# Side-chain swaps in a nanobody against an ERCC4 domain-containing protein

The nanobody covered a surface of an ERCC4 domain-containing protein formed by a short strand, neighbouring helices and loops, where hydrophobic patches lay among charged side chains. All structures and binding effects were computed and would need experimental confirmation.

Target sequence: MITVDTREKLPWSVYWPDNTYVVATLSTGDYSNGNILIERKSITDLCNSLGKGKKRFYREIERGFDFLIIEGCKADITTHLKYVNSRMTSQYIMHCLKEIYEDYGIQIIFADDRENAAEIALHILIDYNISPNCL

Starting nanobody: QVQLVESGGGLVQAGGSLRLSCAASGFTDRWILVYWYRQAPGKEREWVAAIWFGGDSTRYADSVKGRFTISRDNAKNTVYLQMNSLKPEDTAVYYCNVLARETTYILEPYWGQGTQVTVSA

Predicted complex (target, then binder):
Amino acid sequence: MITVDTREKLPWSVYWPDNTYVVATLSTGDYSNGNILIERKSITDLCNSLGKGKKRFYREIERGFDFLIIEGCKADITTHLKYVNSRMTSQYIMHCLKEIYEDYGIQIIFADDRENAAEIALHILIDYNISPNCL
Amino acid sequence: QVQLVESGGGLVQAGGSLRLSCAASGFTDRWILVYWYRQAPGKEREWVAAIWFGGDSTRYADSVKGRFTISRDNAKNTVYLQMNSLKPEDTAVYYCNVLARETTYILEPYWGQGTQVTVSA
Repeated sequence: MITVDTREKLPWSVYWPDNTYVVATLSTGDYSNGNILIERKSITDLCNSLGKGKKRFYREIERGFDFLIIEGCKADITTHLKYVNSRMTSQYIMHCLKEIYEDYGIQIIFADDRENAAEIALHILIDYNISPNCL
Repeated sequence: QVQLVESGGGLVQAGGSLRLSCAASGFTDRWILVYWYRQAPGKEREWVAAIWFGGDSTRYADSVKGRFTISRDNAKNTVYLQMNSLKPEDTAVYYCNVLARETTYILEPYWGQGTQVTVSA
């Protein structure tokens, strides 16, 4: 049974069978099966979380989650940063993601789009044999 | 460089069978998760089947359960989709999507170019 956090406005559960999830408050992360905890980020959310929101995001990282699933591809970072005229570079974002993986053991997934992110998350959360260390 | 080559599509009569292959190269580690999607003209893409390499777990869309079987051959880095009892509504371009690690820290999906399956009545 997957737990979908109550604060998710556009939850991946719209792509899932009705019997696969419940909605409840999670202390951290966006989706859980009781063993694995997933954090969802759009490209916009990722860039904000590594910019102005960095202090808050790293507190969240220190509480622990297993997967960071990003609803986009690496190229979308560059496109987004240009669109909002940010001083951040895609190289800075990717460097931070490398540090997050290396220092905290968080698996980083670029899922291309929201529907594919939902499918990846469903497979991770349904199969208890999937662990960050198996990746 | 990661490369995906789908093959095995073609024209088949209803009730017939095809086996699709998705062969991958250039991964630095094992495959993690492989999907088959399909897309018919003018329709949204539809997830069909998946296999998780860590646990050898498989999943199927309701529309294909009991007719399609996904499997793997680790020695050849190939995933198969055996499609039996084919129906005209199975007509679509079938895509292999592989979630895998190209760099040491990022998992991302890789798509093939697709293979056409046409099922005649």

Numbering is sequential along each chain, without an antibody scheme. Swapped residues belong to the binder, and their contact partners to the target. Each mutant was compared with the template, the best design up to that point.

## 1. S57T, R101T, Y105M, P109R

S57 and R101 hydrogen-bonded to target D127 and Q107, respectively. Y105 lay against target M94, L97, K98 and Y101, and P109 against A111 and D112. After these swaps, the binder was predicted to bind far more loosely, and the template was kept. No reliable pose emerged, so no single swap could be blamed.

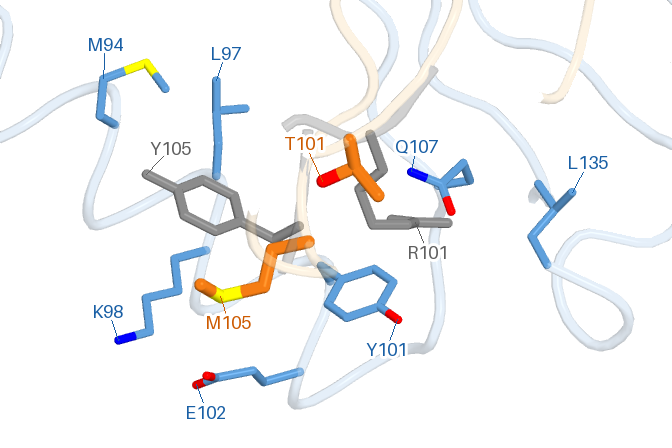
Y105M and R101T near target M94, Y101 and Q107, with old side chains gray, new ones orange and target residues blue. Throughout, dashed lines are the polar contacts of just the one model drawn; the text follows the consensus of the predictions, so the two can differ.

## 2. S57T, Y105F, L107Y, P109N

S57, Y105 and P109 began as above, while L107 touched target I109 and made backbone hydrogen bonds with I108 and F110. With these swaps in place, the target was predicted to be engaged better, and the mutant became the template.

F105 kept the tyrosine's partners, Y107 also reached target L135, and T57 only grazed the surface. N109 hydrogen-bonded to target N116 and the backbone of F110 and A111. These bonds, unavailable to proline, may have helped.

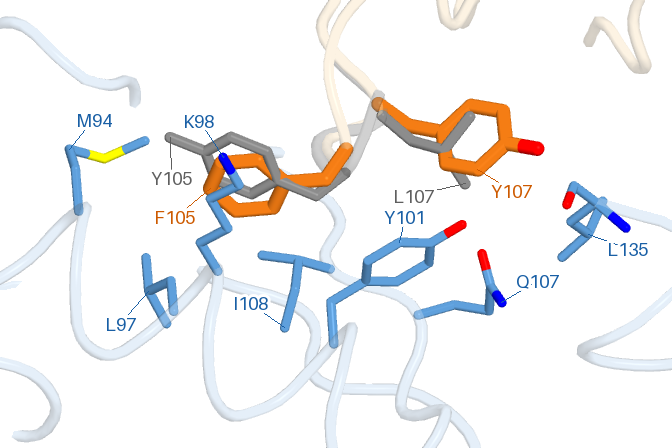
Y105F and L107Y near target M94, Y101, I108 and L135.

## 3. L33F, Y35L, W52T

L33 contacted target I120 and H123, Y35 contacted E119 and I120, and W52 covered H123, I124 and I130. This variant was annotated as strongly affinity-enhancing in the prediction and became the template.

F33 extended to target I124 and I130, while L35 and T52 made only glancing contact. Binder T57 gained a hydrogen bond to D127, and binder R45 a salt bridge to E115. Removing two bulky rings may have let the binder seat better.

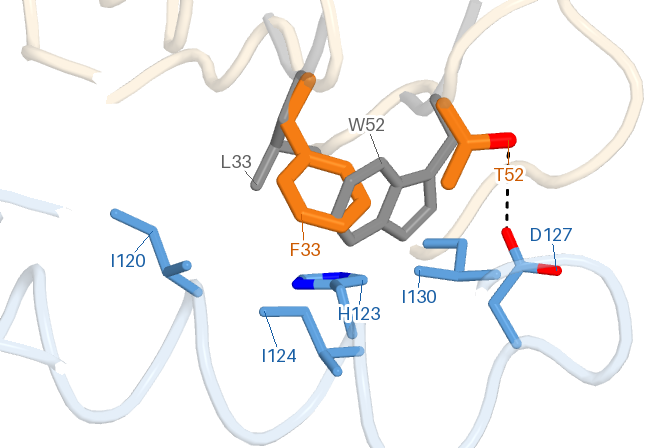
L33F and W52T near target I120, H123, I124 and I130.

## 4. F105L, I106S, Y107K

F105 lay on the target's M94–Y101 patch, I106 touched K74, M94, I108 and F110, and Y107 paired with the strand. Per the model, binding moved sharply downward, leaving the template unchanged. The pose was uncertain, but stripping hydrophobic surface from three consecutive CDR3 residues plausibly undermined the loop's fit.

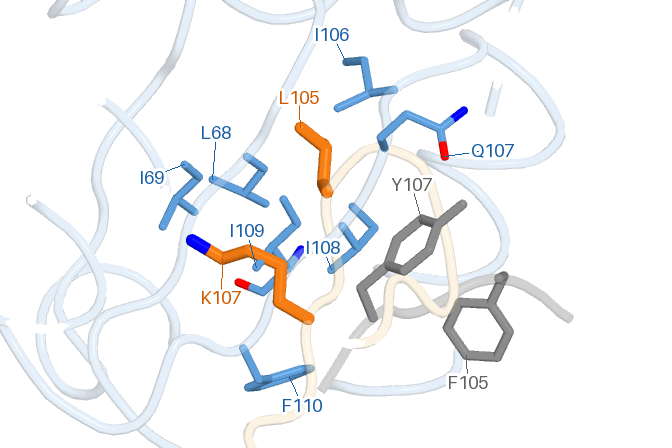
F105L and Y107K, laid onto the template's pose, near target I108, I109 and F110.

## 5. F33I, Y107L

F33 touched target I120, H123, I124 and I130, and Y107 rested on I109. After these swaps, the binder was predicted to bind more tightly, and both were carried forward.

I33 gave up only I124, and the restored L107 kept the strand pairing. Binder T52 now met target H123 and I130, and binder R59 formed a salt bridge with E119. Smaller side chains may have allowed CDR2 to settle closer.

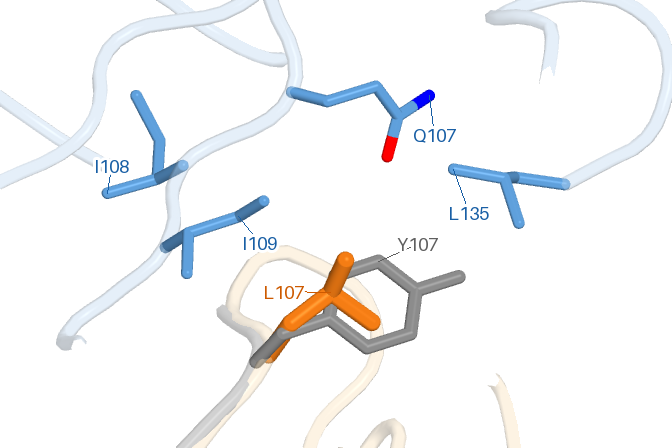
Y107L near target Q107, I108, I109 and L135.

## 6. T28K, I106L

T28 had no stable partner, whereas I106 touched target K74, M94, I108 and F110. With both swaps in place, the target was predicted to be engaged about as well as by the template, which was retained. K28 stayed clear of the target and L106 lost only K74, suggesting that either leucine or isoleucine suited this hydrophobic site.

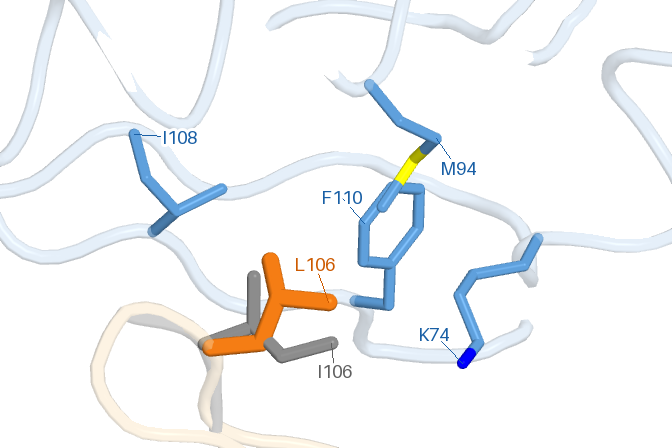
I106L near target K74, M94, I108 and F110.

## 7. T52L, F105L, L107V

T52 touched target H123 and I130 and hydrogen-bonded to D127. F105 spanned the M94–Y101 patch, and L107 rested on I109. This variant was annotated as affinity-lowering in the prediction and was dropped.

V107 preserved the strand pairing, but L52 could not bond to D127 and L105 reached only Y101. Binder R59 also lost its salt bridge. The missing polar bonds and aromatic ring probably both mattered.

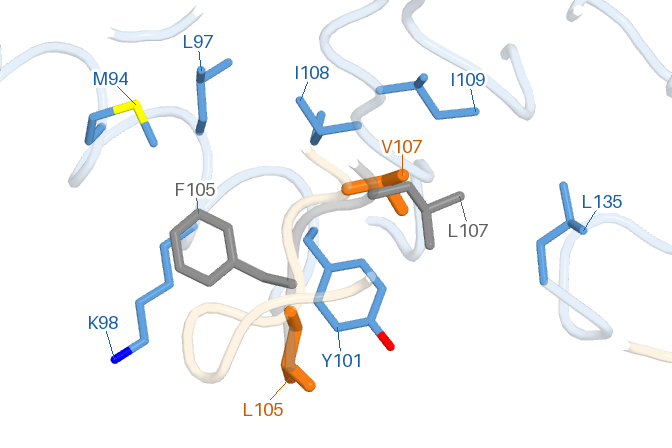
L107V and F105L near target M94, L97, K98, Y101 and I109.

## 8. R59I, I106L

R59 formed a salt bridge with target E119, hydrogen-bonded to H123 and lay along L122 and I126. I106 occupied its hydrophobic site. Per the model, binding moved downward, and the template stood.

I59 kept the packing but neither polar bond, while L106 lost M94. Since I106L had been tolerated in mutant 6, losing the arginine was the likelier cause.

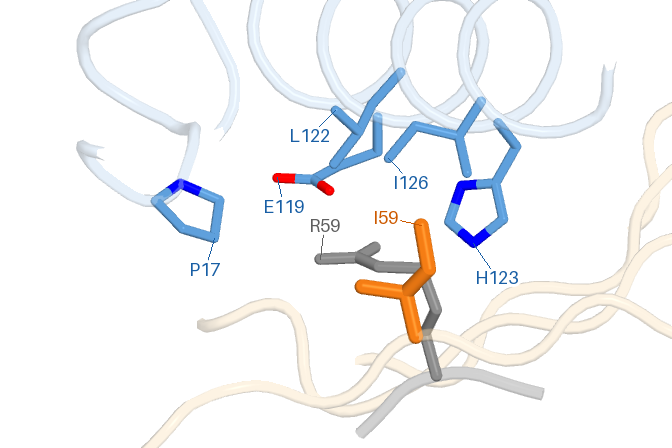
R59I near target E119, L122, H123 and I126.

## 9. I33P, L35M, F53R

I33 touched target I120, H123 and I130, L35 touched E119, and F53 had no lasting contact. After these swaps, the binder was expected to bind much more loosely, and none was kept.

M35 added I120 and R53 found no partner. P33 retained only H123, and binder T57 lost its bond to D127. Proline may have both reduced packing and distorted CDR1.

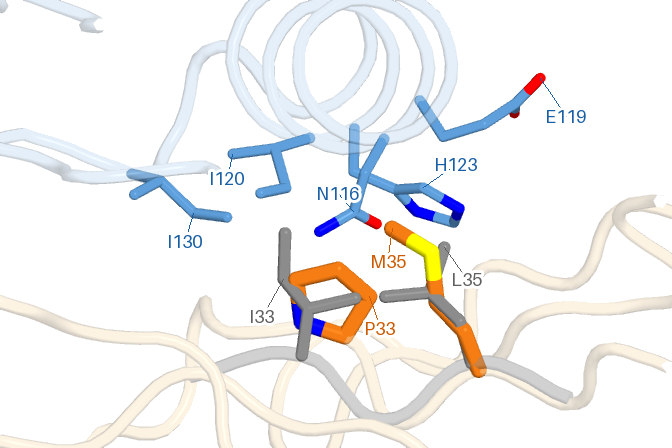
L35M and I33P near target E119, I120, H123 and I130.

## 10. T104P, I106L

The backbone of T104 hydrogen-bonded to target Y101, and I106 sat as before. With these swaps in place, the target was expected to be engaged about equally well, so the template remained.

P104 kept the bond and added packing on Y101, and binder F105 gained backbone bonds to target Q107 and I108. L106 lost K74 and M94, perhaps offsetting those gains.

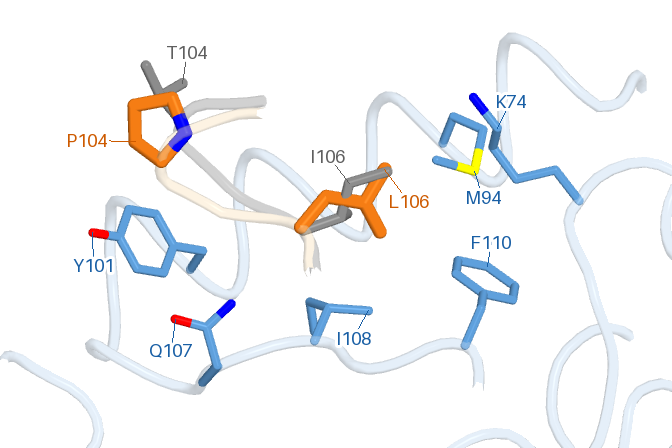
I106L and T104P near target Y101, I108 and F110.

## 11. I32V, F53L, E108D

I32 touched target I130 and L135, F53 lacked a steady partner, and E108 formed a salt bridge with K74. This variant was annotated as affinity-lowering by the model and was set aside.

V32 lost I130, and L53 remained unengaged. The shorter D108 no longer paired with K74 and sat near target D112, probably exchanging attraction for repulsion.

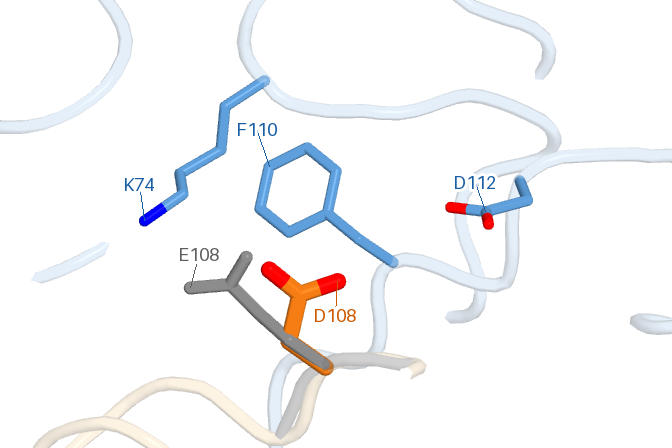
E108D near target K74, F110 and D112.

## 12. G54S, T57R

G54 made no steady contact, while T57 hydrogen-bonded to target D127. Per the model, binding moved downward, and the template was kept. S54 brushed D127 and N129, and R57 lay against D127 without bonding. Losing threonine's short hydrogen bond, or glycine's flexibility, may have been responsible.

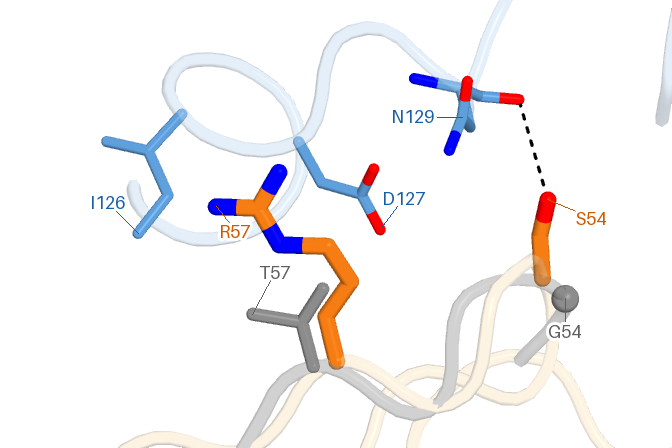
T57R and G54S near target I126, D127 and N129.

## 13. T57R, I106L, L107F

T57 bonded to target D127, while I106 and L107 lay along the target strand. After these swaps, the binder was predicted to bind more loosely, and the mutant was discarded.

R57 this time formed a salt bridge with D127 and bonded to the I126 backbone. F107 added Q107 and L135, while L106 lost K74 and M94. With so much gained, the contacts did not readily explain the decline.

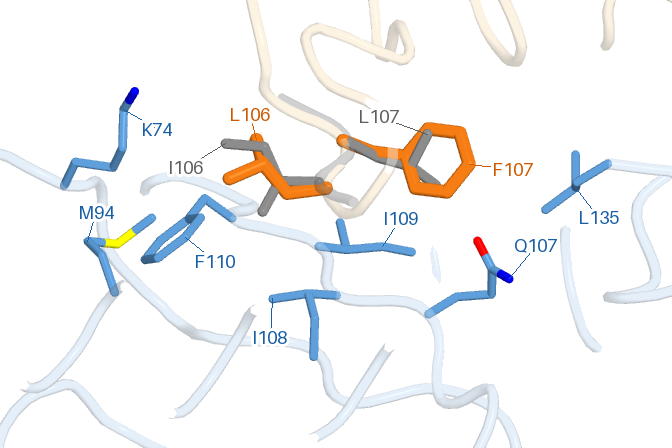
L107F and I106L near target Q107, I109, F110 and L135.

## 14. I33V, L35A

I33 contacted target I120, H123 and I130, and L35 contacted E119. With both swaps in place, the target was predicted to be engaged far worse, and the template stood.

The pose shifted, bringing V33 and A35 onto target Y128. Binder Y37 lost its bond to N116, and binder R45 its salt bridge to D113. The smaller pair probably lacked the bulk to hold the original register.

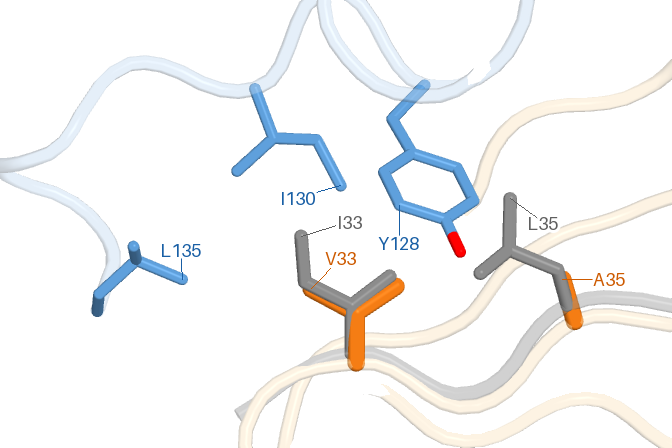
I33V and L35A near target Y128, I130 and L135, with the old binder laid onto the new pose.

## 15. L35Y, T52N

L35 touched target E119, and T52 contacted H123, D127 and I130. This variant was annotated as strongly affinity-lowering in the prediction and was not retained.

Y35 added packing and a backbone bond at target I120, but binder I33 lost that partner. N52 bonded to D127 without packing on H123 or I130. Crowding by tyrosine and loss of threonine's methyl group were plausible causes.

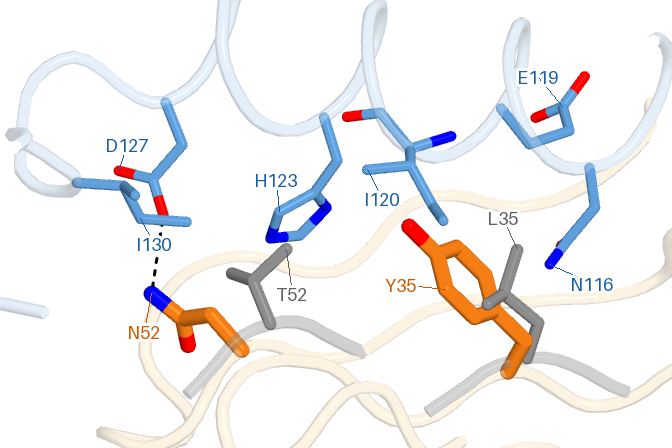
T52N and L35Y near target I120, H123, D127 and I130.

## 16. R101Q, I106T, L107F

R101 hydrogen-bonded to target Q107, I106 filled its hydrophobic site, and L107 rested on I109. Per the model, binding moved downward, leaving the template in place.

Q101 had no stable partner, and T106 lost K74 and M94. F107 added L135, apparently too little to offset the missing bond and a more polar position 106.

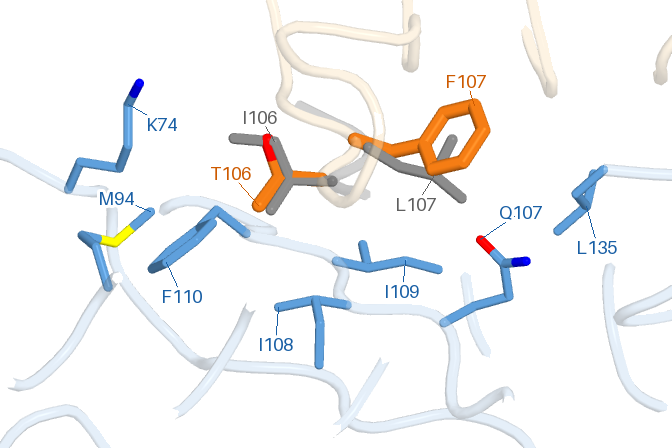
L107F and I106T near target M94, I108, F110 and L135.

## 17. I33S, L99F, N109A

I33 touched target I120, H123 and I130, and L99 touched I109 and I120. N109 hydrogen-bonded to N116 and the F110 backbone. After these swaps, the binder was expected to bind far more loosely, and none was adopted.

S33 traded its packing for a hydrogen bond to H123, F99 spread onto A111 and N116, and A109 lost the N116 bond. Removing hydrophobic packing at 33 probably contributed, though it was not tested alone.

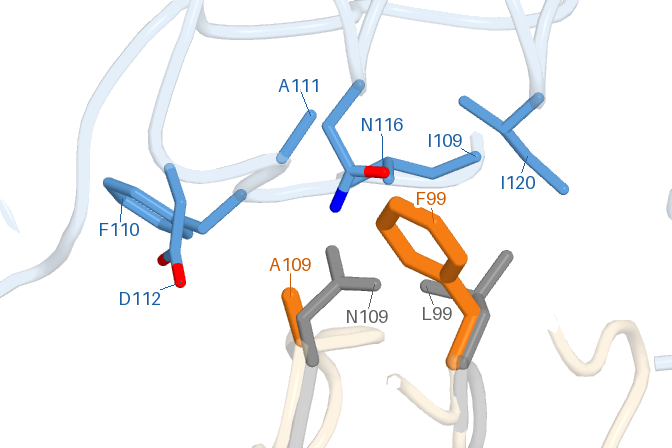
N109A and L99F near target I109, F110, N116 and I120.

## What the predictions favored on this target

The best design was mutant 5, which carried L33I, Y35L, W52T, S57T, Y105F and P109N. It had a confidently modelled interface and was predicted to bind far better than the starting nanobody.

Final nanobody: QVQLVESGGGLVQAGGSLRLSCAASGFTDRWIIVLWYRQAPGKEREWVAAITFGGDTTRYADSVKGRFTISRDNAKNTVYLQMNSLKPEDTAVYYCNVLARETTFILENYWGQGTQVTVSA

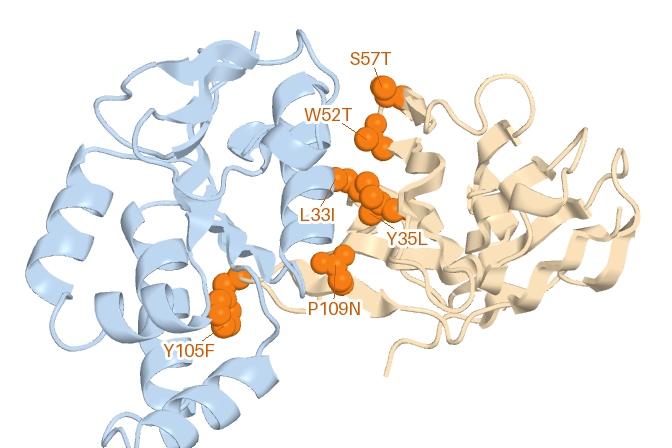
The whole final complex, with the target pale blue, the binder pale orange and side chains that differ from the start as orange spheres.

Because swaps came in groups, preferences at single positions remain inferences. In CDR3, the predictions favored an aromatic ring at 105 on the target's M94–Y101 patch, isoleucine or leucine at 106, and leucine at 107, whose backbone paired with the target strand. Around these, they favored arginine at 101 for target Q107, glutamate at 108 for K74, and asparagine at 109 for N116.

Across target E119–I130, they favored medium aliphatic residues at binder positions 33 and 35, threonines at 52 and 57 for D127, and arginine at 59 for E119. Framework residues Y37, R45 and W111 supplied further polar bonds.

The predictions argued against small residues or proline at 33, bulky rings at 35 and 52, arginine at 57, non-aromatic residues at 105, polar residues at 106, and a shortened acid at 108.